# Minibinder design against a tail fiber protein

Target, a tail fiber protein: MSVIGSKVGRLDIRLVRGDSQRVGGRWRRHNRRTGQITPVDLTGWGGTLELRSPDGGEQWYAQSCQTMSTDGCAIADIPATALTAPVWAVRRSGQWKISVTNTATGTRKTIAWGYWTLSA

Starting binder: DPDEEELLWAAQLNSKGEPSASASSDGKTVSFTFGGRTQERPSEDPKDAAIIIADFLDFVESFKKLAEQ

All structures and binding outcomes here are computational predictions, with no experimental measurements behind them.

## Trial 1: E5K, K16D, D48E and S62T

Where E5K, K16D, D48E and S62T are made, the starting binder's predicted affinity climbs. Binder Lys16 sits near the like-charged target Arg14, whereas Asp16 forms a salt bridge with it. Binder Lys5 keeps the backbone hydrogen bond to target His30 but loses the side-chain bond, Glu48 preserves the salt bridge to target Arg32, and Thr62 stays peripheral.

Turning repulsion into attraction at position 16 is a plausible explanation, though it is not tested alone. This variant becomes the parent, the best design so far, on which further substitutions are made.

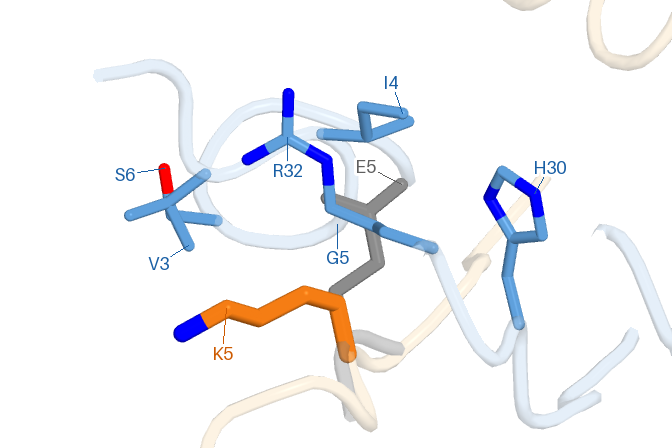
E5K near target His30 and Arg32, with the old side chain gray, the new one orange and target residues blue. Here and below, any dashes link polar atoms that lie close in one sampled model; only those that persist from model to model count as bonds in the text.

## Trial 2: W9F and F32L

The predicted affinity conferred by W9F and F32L exceeds that of the parent. In the binder's first strand, Phe9 makes the same backbone hydrogen bond to target Arg26 as Trp9, while position 32, in the third strand, has no stable target contact. Binder Glu4 shifts from target Asn31 to Arg29. The smaller hydrophobic side chains may fit better, but the contacts do not explain the gain. Both substitutions are carried forward.

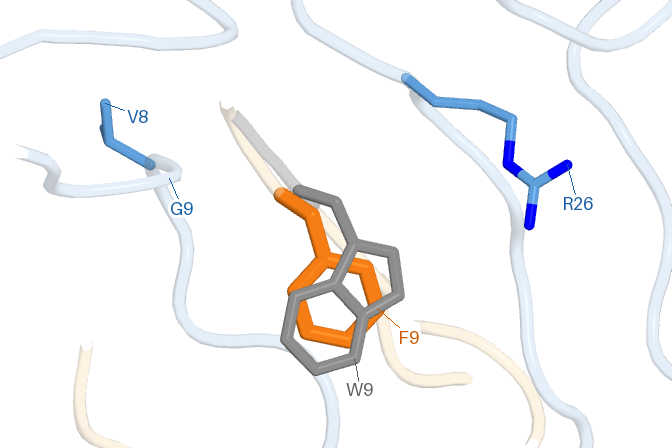
W9F with target Val8, Gly9 and Arg26.

## Trial 3: A10N and E44D

Modelled engagement of the target by the A10N and E44D variant wanes. Binder Ala10 lies against the hydrophobic target residues Leu11 and Trp96. Asn10 keeps these contacts, reaches target Ala112 and hydrogen bonds to the backbone of target Gly9. That bond may not repay the cost of stripping water from an amide in a nonpolar site. Binder loop position 44 stays off the target, but its contribution cannot be separated. The parent is kept.

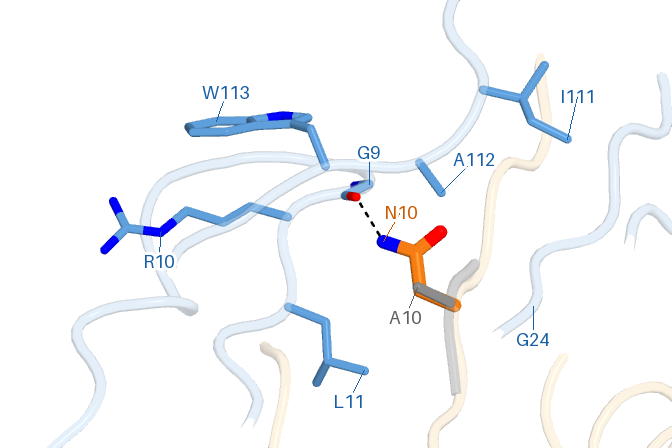
A10N with target Gly9, Leu11 and Ala112.

## Trial 4: A11H and E44F

Where A11H and E44F are made, predicted affinity falls sharply. Binder His11 retains the backbone hydrogen bond from Ala11 to target Gly24, and neither Glu44 nor Phe44 holds a target contact, so the contacts leave the loss unexplained. Crowding in the paired strand or an exposed aromatic ring on the loop could contribute. Neither substitution is retained.

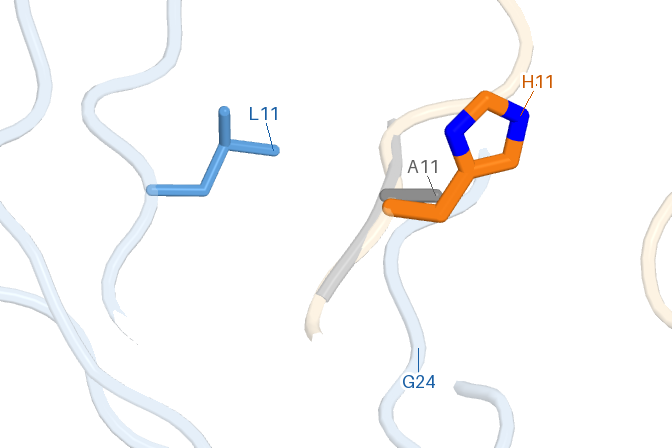
A11H with target Leu11 and Gly24.

## Trial 5: K5E and P42E

The computed affinity conferred by K5E and P42E roughly equals that of the parent. Binder Glu5 regains its side-chain hydrogen bond to target His30 and removes a positive charge beside target Arg32. Position 42, in the binder's fourth strand, remains outside the interface. Unless the substitutions offset each other, this suggests that E5K contributes little in trial 1. The parent stands.

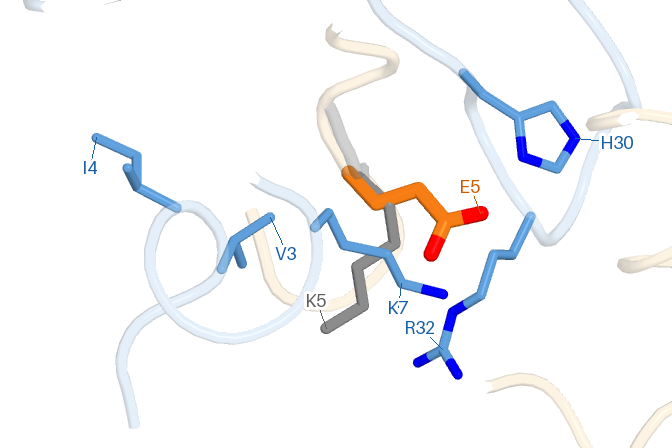
K5E with target His30 and Arg32.

## Trial 6: L7T and A67Y

Predicted engagement by the L7T and A67Y variant weakens. Binder Leu7 nestles against target Arg28, His30 and Ile37; Thr7 keeps the backbone pairing but trades that packing for a hydrogen bond to His30. On the binder helix, Tyr67 adds contacts with target Thr67, Ile75 and Asp77, while binder Leu66 loses its backbone bond to target Arg22. Either lost nonpolar packing or a bulky ring displacing the helix could outweigh the new contacts. The variant is set aside.

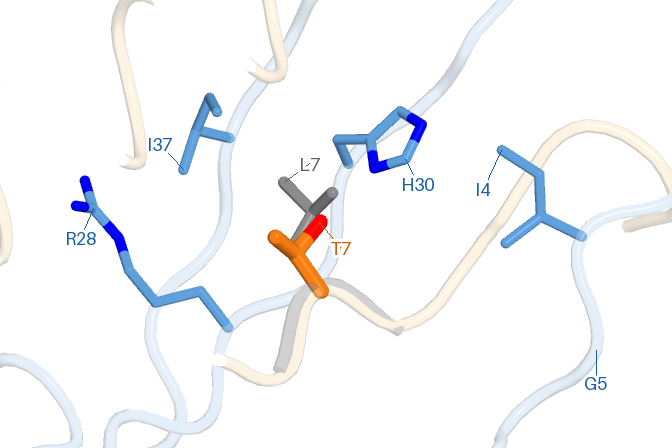
L7T with target Arg28, His30 and Ile37.

## Trial 7: L7V and D55E

Where L7V and D55E are made, modelled affinity is essentially preserved. Binder Val7 still touches target Arg28 and His30 but no longer reaches Ile37. In the binder helix, Glu55 picks up that contact and maintains the salt bridges to target Arg26 and Arg28. Valine resembles threonine in shape, so trials 6 and 7 hint that position 7 prefers a nonpolar group, although the accompanying substitutions differ. The parent is unchanged.

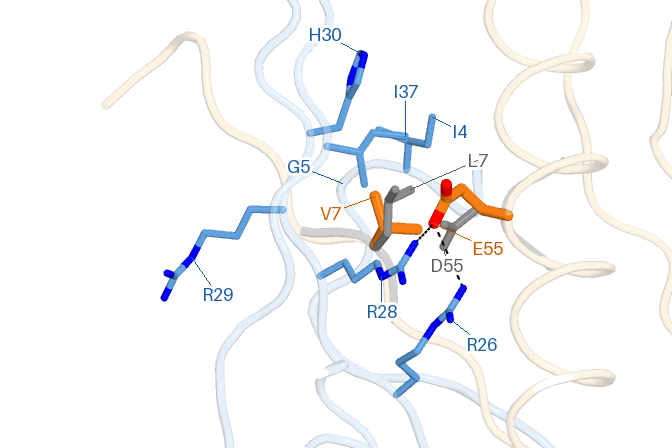
L7V and D55E with target Arg26, Arg28, His30 and Ile37.

## Trial 8: L8V and R41L

The predicted affinity conferred by L8V and R41L trails that of the parent. Binder Leu8 spans target Val8, Trp27, Lys109 and Ile111, of which the shorter valine reaches only Trp27 and Ile111. Binder Leu41 settles against target Lys7 and Val8, whereas Arg41 only grazes that loop. Underfilling the largely hydrophobic patch is a likely cost, and binder Leu7 also loses packing. Both substitutions are dropped.

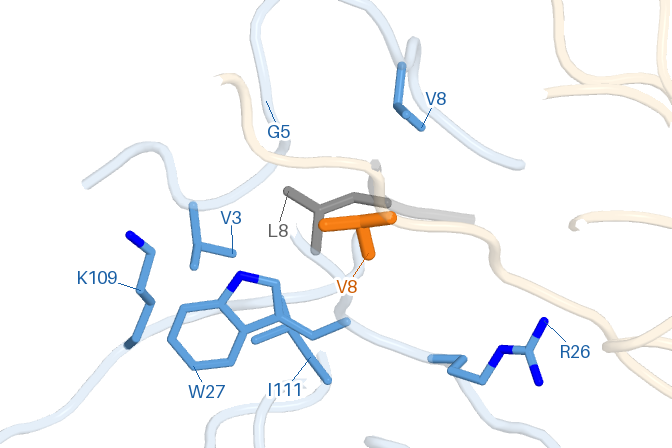
L8V with target Val8, Trp27, Lys109 and Ile111.

## Trial 9: E6P and E44R

Computed engagement by the E6P and E44R variant intensifies. Binder Pro6 gives up the Glu6 salt bridge to target Lys109 and makes only glancing contact. Binder Arg44, unlike Glu44, reaches target Arg32, lying against it and hydrogen bonding to its backbone despite their like charges. Binder Glu4 also gains a salt bridge to target Arg29.

Proline may restrict the strand to a favorable shape, and arginine may extend the interface, but their effects are not separated. This variant becomes the parent.

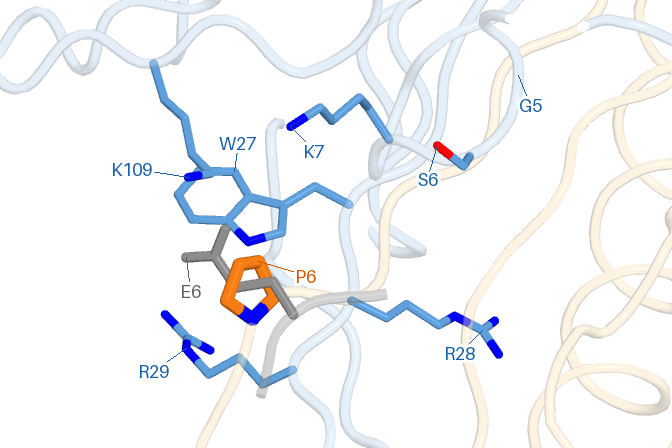
E6P with target Trp27, Arg28, Arg29 and Lys109.

## Trial 10: S24T and R41Q

Where S24T and R41Q are made, predicted affinity holds about level. Binder Gln41 rests against target Val8, as Arg41 does in the current parent, so this contact seems not to need a charge. Position 24, in the binder's second strand, stays off the target. Binder Arg44 loses its hydrogen bond to target Arg32, suggesting that this bond alone does not explain trial 9. The parent is kept.

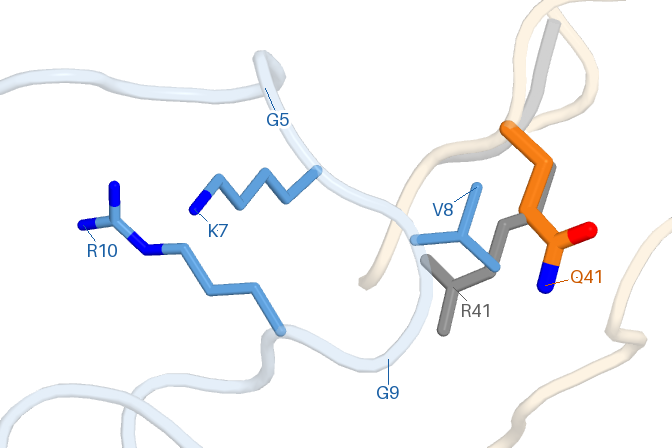
R41Q with target Lys7, Val8, Gly9 and Arg10.

## Trial 11: V30A and R41Q

The modelled affinity conferred by V30A and R41Q is close to that of the parent. Binder Gln41 again preserves the contact with target Val8, and position 30, in the third strand, has no lasting target contact with either side chain. The salt bridge between binder Glu4 and target Arg29 disappears without evident cost. Neither substitution is adopted.

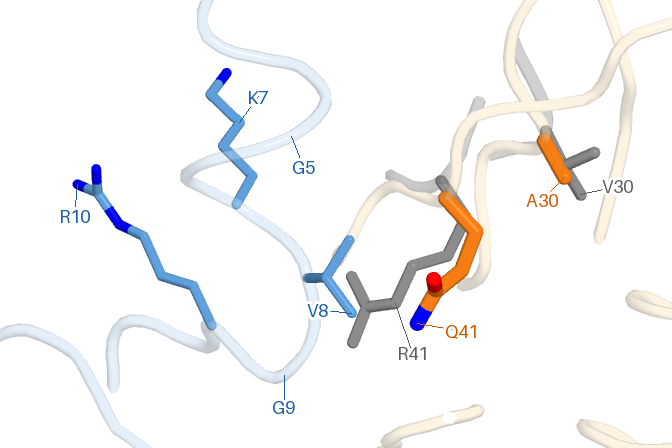
R41Q and V30A, shown with target Lys7, Val8 and Arg10.

## Trial 12: K5L, L13K, E40T and R44Q

Predicted engagement by the K5L, L13K, E40T and R44Q variant drops steeply. Binder Leu5 and Lys13 keep their backbone bonds to target His30 and Arg22, respectively, and position 40 remains marginal. Binder Gln44 loses the hold that Arg44 has on target Arg32, and binder Ser15 loses its hydrogen bonds to target Asp19. A lysine opposite target Arg22 may be repelled and unsettle the binder loop that follows, but no single substitution can be blamed. The parent stands.

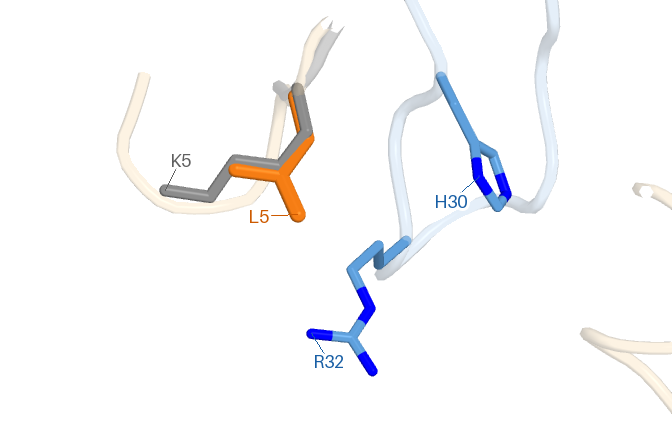
K5L with target His30 and Arg32.

## Trial 13: D1G and D45N

Where D1G and D45N are made, computed affinity stays much the same. Binder Asp1 only brushes target Asn31, and Gly1 has no persistent contact. Binder loop position 45 is outside the interface before and after. Removing these acidic groups probably matters little because neither pairs with a target arginine or lysine. The variant is not carried forward.

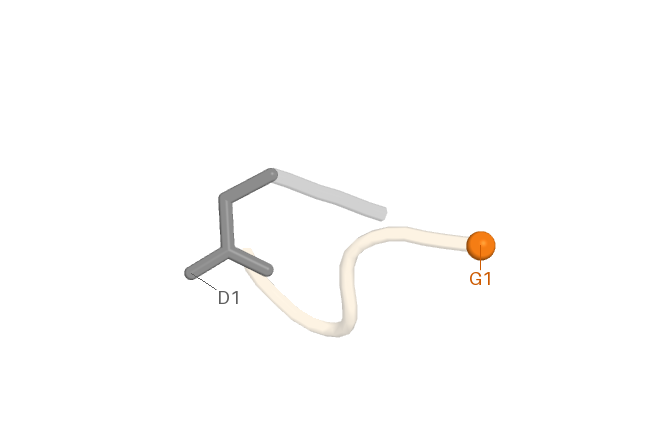
D1G, with the old binder laid onto the new pose and no target residue close enough to draw.

## Trial 14: D1G and S31T

The expected affinity conferred by D1G and S31T about matches that of the parent. Binder Gly1 again gives up a faint contact with target Asn31, and neither Ser31 nor Thr31 in the binder's third strand engages the target. The amino-terminal side chain appears dispensable. The parent is retained.

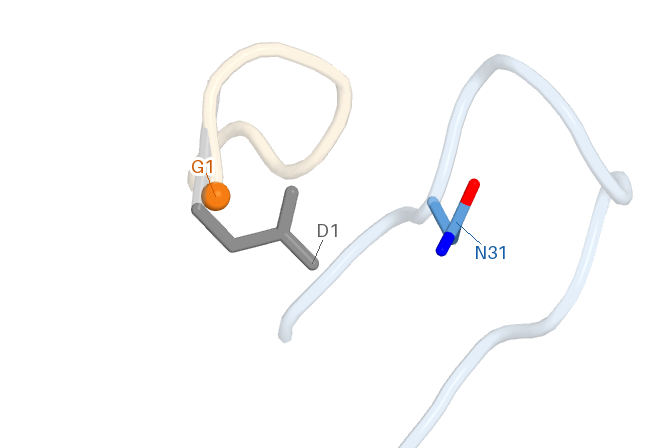
D1G with target Asn31.

## Trial 15: S24T and E68L

Modelled engagement by the S24T and E68L variant persists largely unchanged. Binder positions 24 and 68, the latter near the end of the helix, make no sustained target contact with old or new side chains. The added nonpolar surface presumably has nothing on the target to cover. Neither substitution is kept.

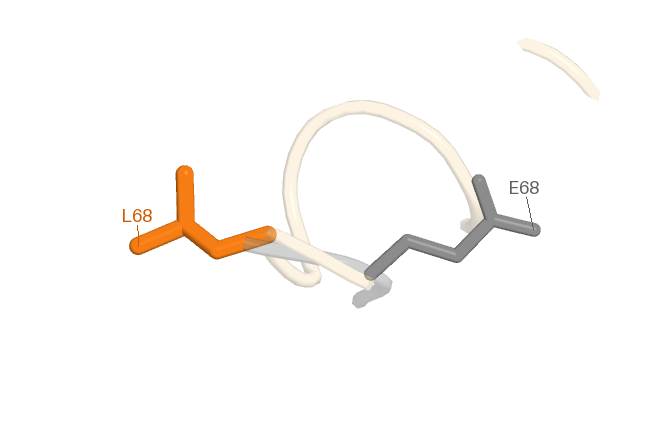
E68L, with no target residue close enough to draw.

## Trial 16: P19L and L57F

Where P19L and L57F are made, predicted affinity is roughly preserved. Neither binder loop position 19 nor helix position 57 holds a target contact before or after. Binder Asn14 nevertheless loses its hydrogen bonds to target Arg14 and Gln21 and its contact with target Val16. Removing the proline may loosen this loop, though no net penalty appears here. The parent stays in place.

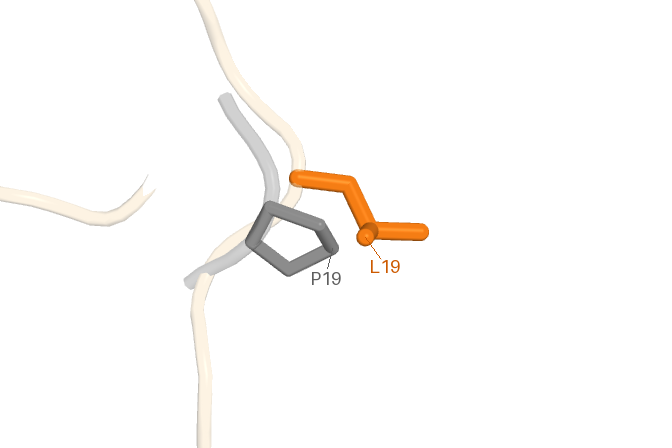
P19L, with no target residue within drawing range.

## Trial 17: K5E, P6E, R44K and E48D

The computed affinity conferred by K5E, P6E, R44K and E48D falls short of the parent's. Binder Glu5 gains a salt bridge to target Arg32, and binder Glu6 pairs with target Arg29 and Lys109, while binder Glu4 loses its pairing with Arg29. Binder Lys44 still touches target Arg32 but lacks the bond to its backbone. Binder Asp48 keeps its salt bridge but no longer reaches target His30.

Exposed salt bridges often yield little because water competes for the charges, and here they may not offset the lost proline and packing. The variant is set aside.

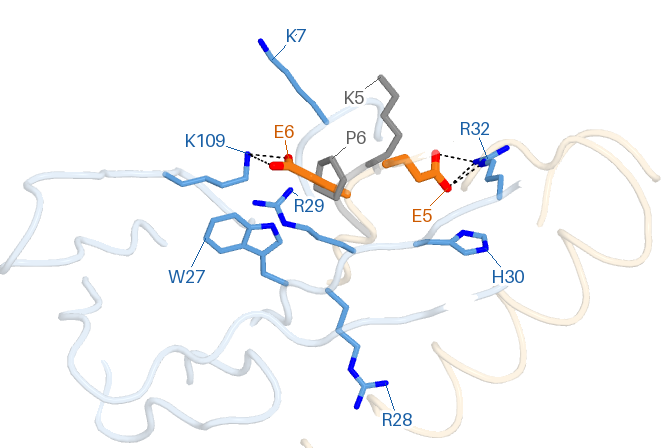
K5E and P6E with target Arg29, His30, Arg32 and Lys109.

## Trial 18: P19L and K64L

Predicted engagement by the P19L and K64L variant declines. Neither binder position has a stable target contact, so the effect seems indirect. Binder Asn14 again loses contact with target Arg14 and Val16, and binder Ala10 leaves target Trp96, although binder Leu7 and Phe9 gain packing. Because P19L is tolerated in trial 16, the helix substitution K64L or the combination may be responsible. The parent is kept.

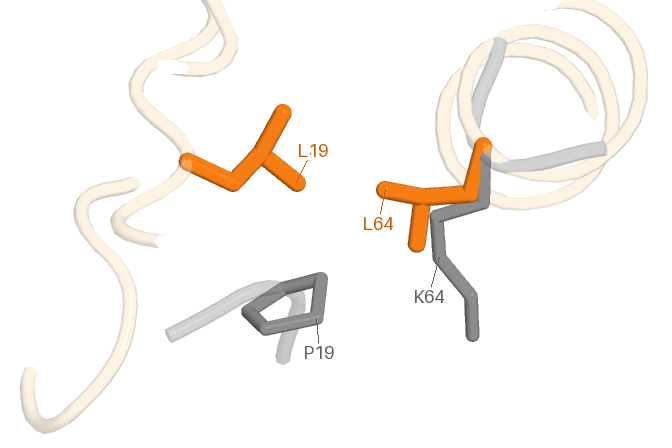
P19L and K64L, with the old binder laid onto the new pose and no target residue near enough to draw.

## Final design

The best design comes from trial 9 and carries E5K, E6P, W9F, K16D, F32L, E44R, D48E and S62T. Its predicted binding is far better than the starting binder's, and its interface is modelled with confidence.

Final binder: DPDEKPLLFAAQLNSDGEPSASASSDGKTVSLTFGGRTQERPSRDPKEAAIIIADFLDFVETFKKLAEQ

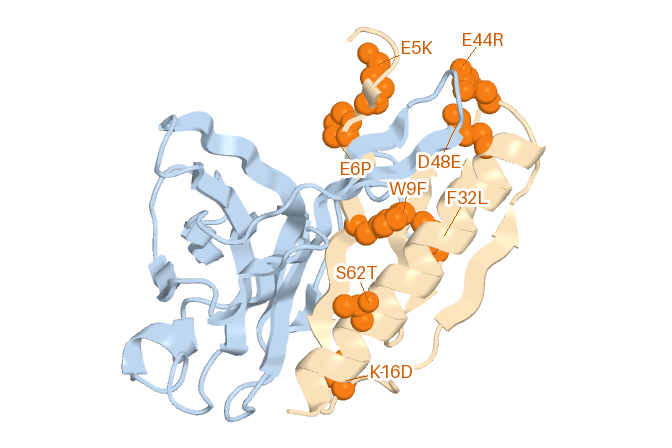
The final complex, with the target pale blue, the binder pale orange and side chains that differ from the start as orange spheres.

## What this target wants from a binder

The predictions favor an extended binder strand whose backbone, at positions 3, 5, 7, 9, 11 and 13, pairs with the target from Arg32 back to Arg22. Its central side chains are best kept nonpolar: binder Leu8 covers target Trp27 and Ile111, and the small Ala10 fits against target Leu11 and Trp96. On the binder helix, the hydrophobic Ile51, Phe59, Phe63 and Leu66 cover a surface that includes target Ile37, Cys73 and Ile75.

They also favor acidic binder residues facing the target's arginines: Asp16 with Arg14, Glu48 with Arg32, and Asp55 and Asp58 with Arg26 and Arg28. Binder Pro6 with Arg44, and Phe9 with Leu32, are favored as pairs.

Changes to avoid, each seen only alongside other substitutions, are polar residues at binder positions 7 and 10, a shorter side chain at 8, a bulky one at 11 and a positive charge at 13. Extra hydrogen bonds or salt bridges do not reliably improve predicted binding, and positions outside the interface are often, but not always, tolerant.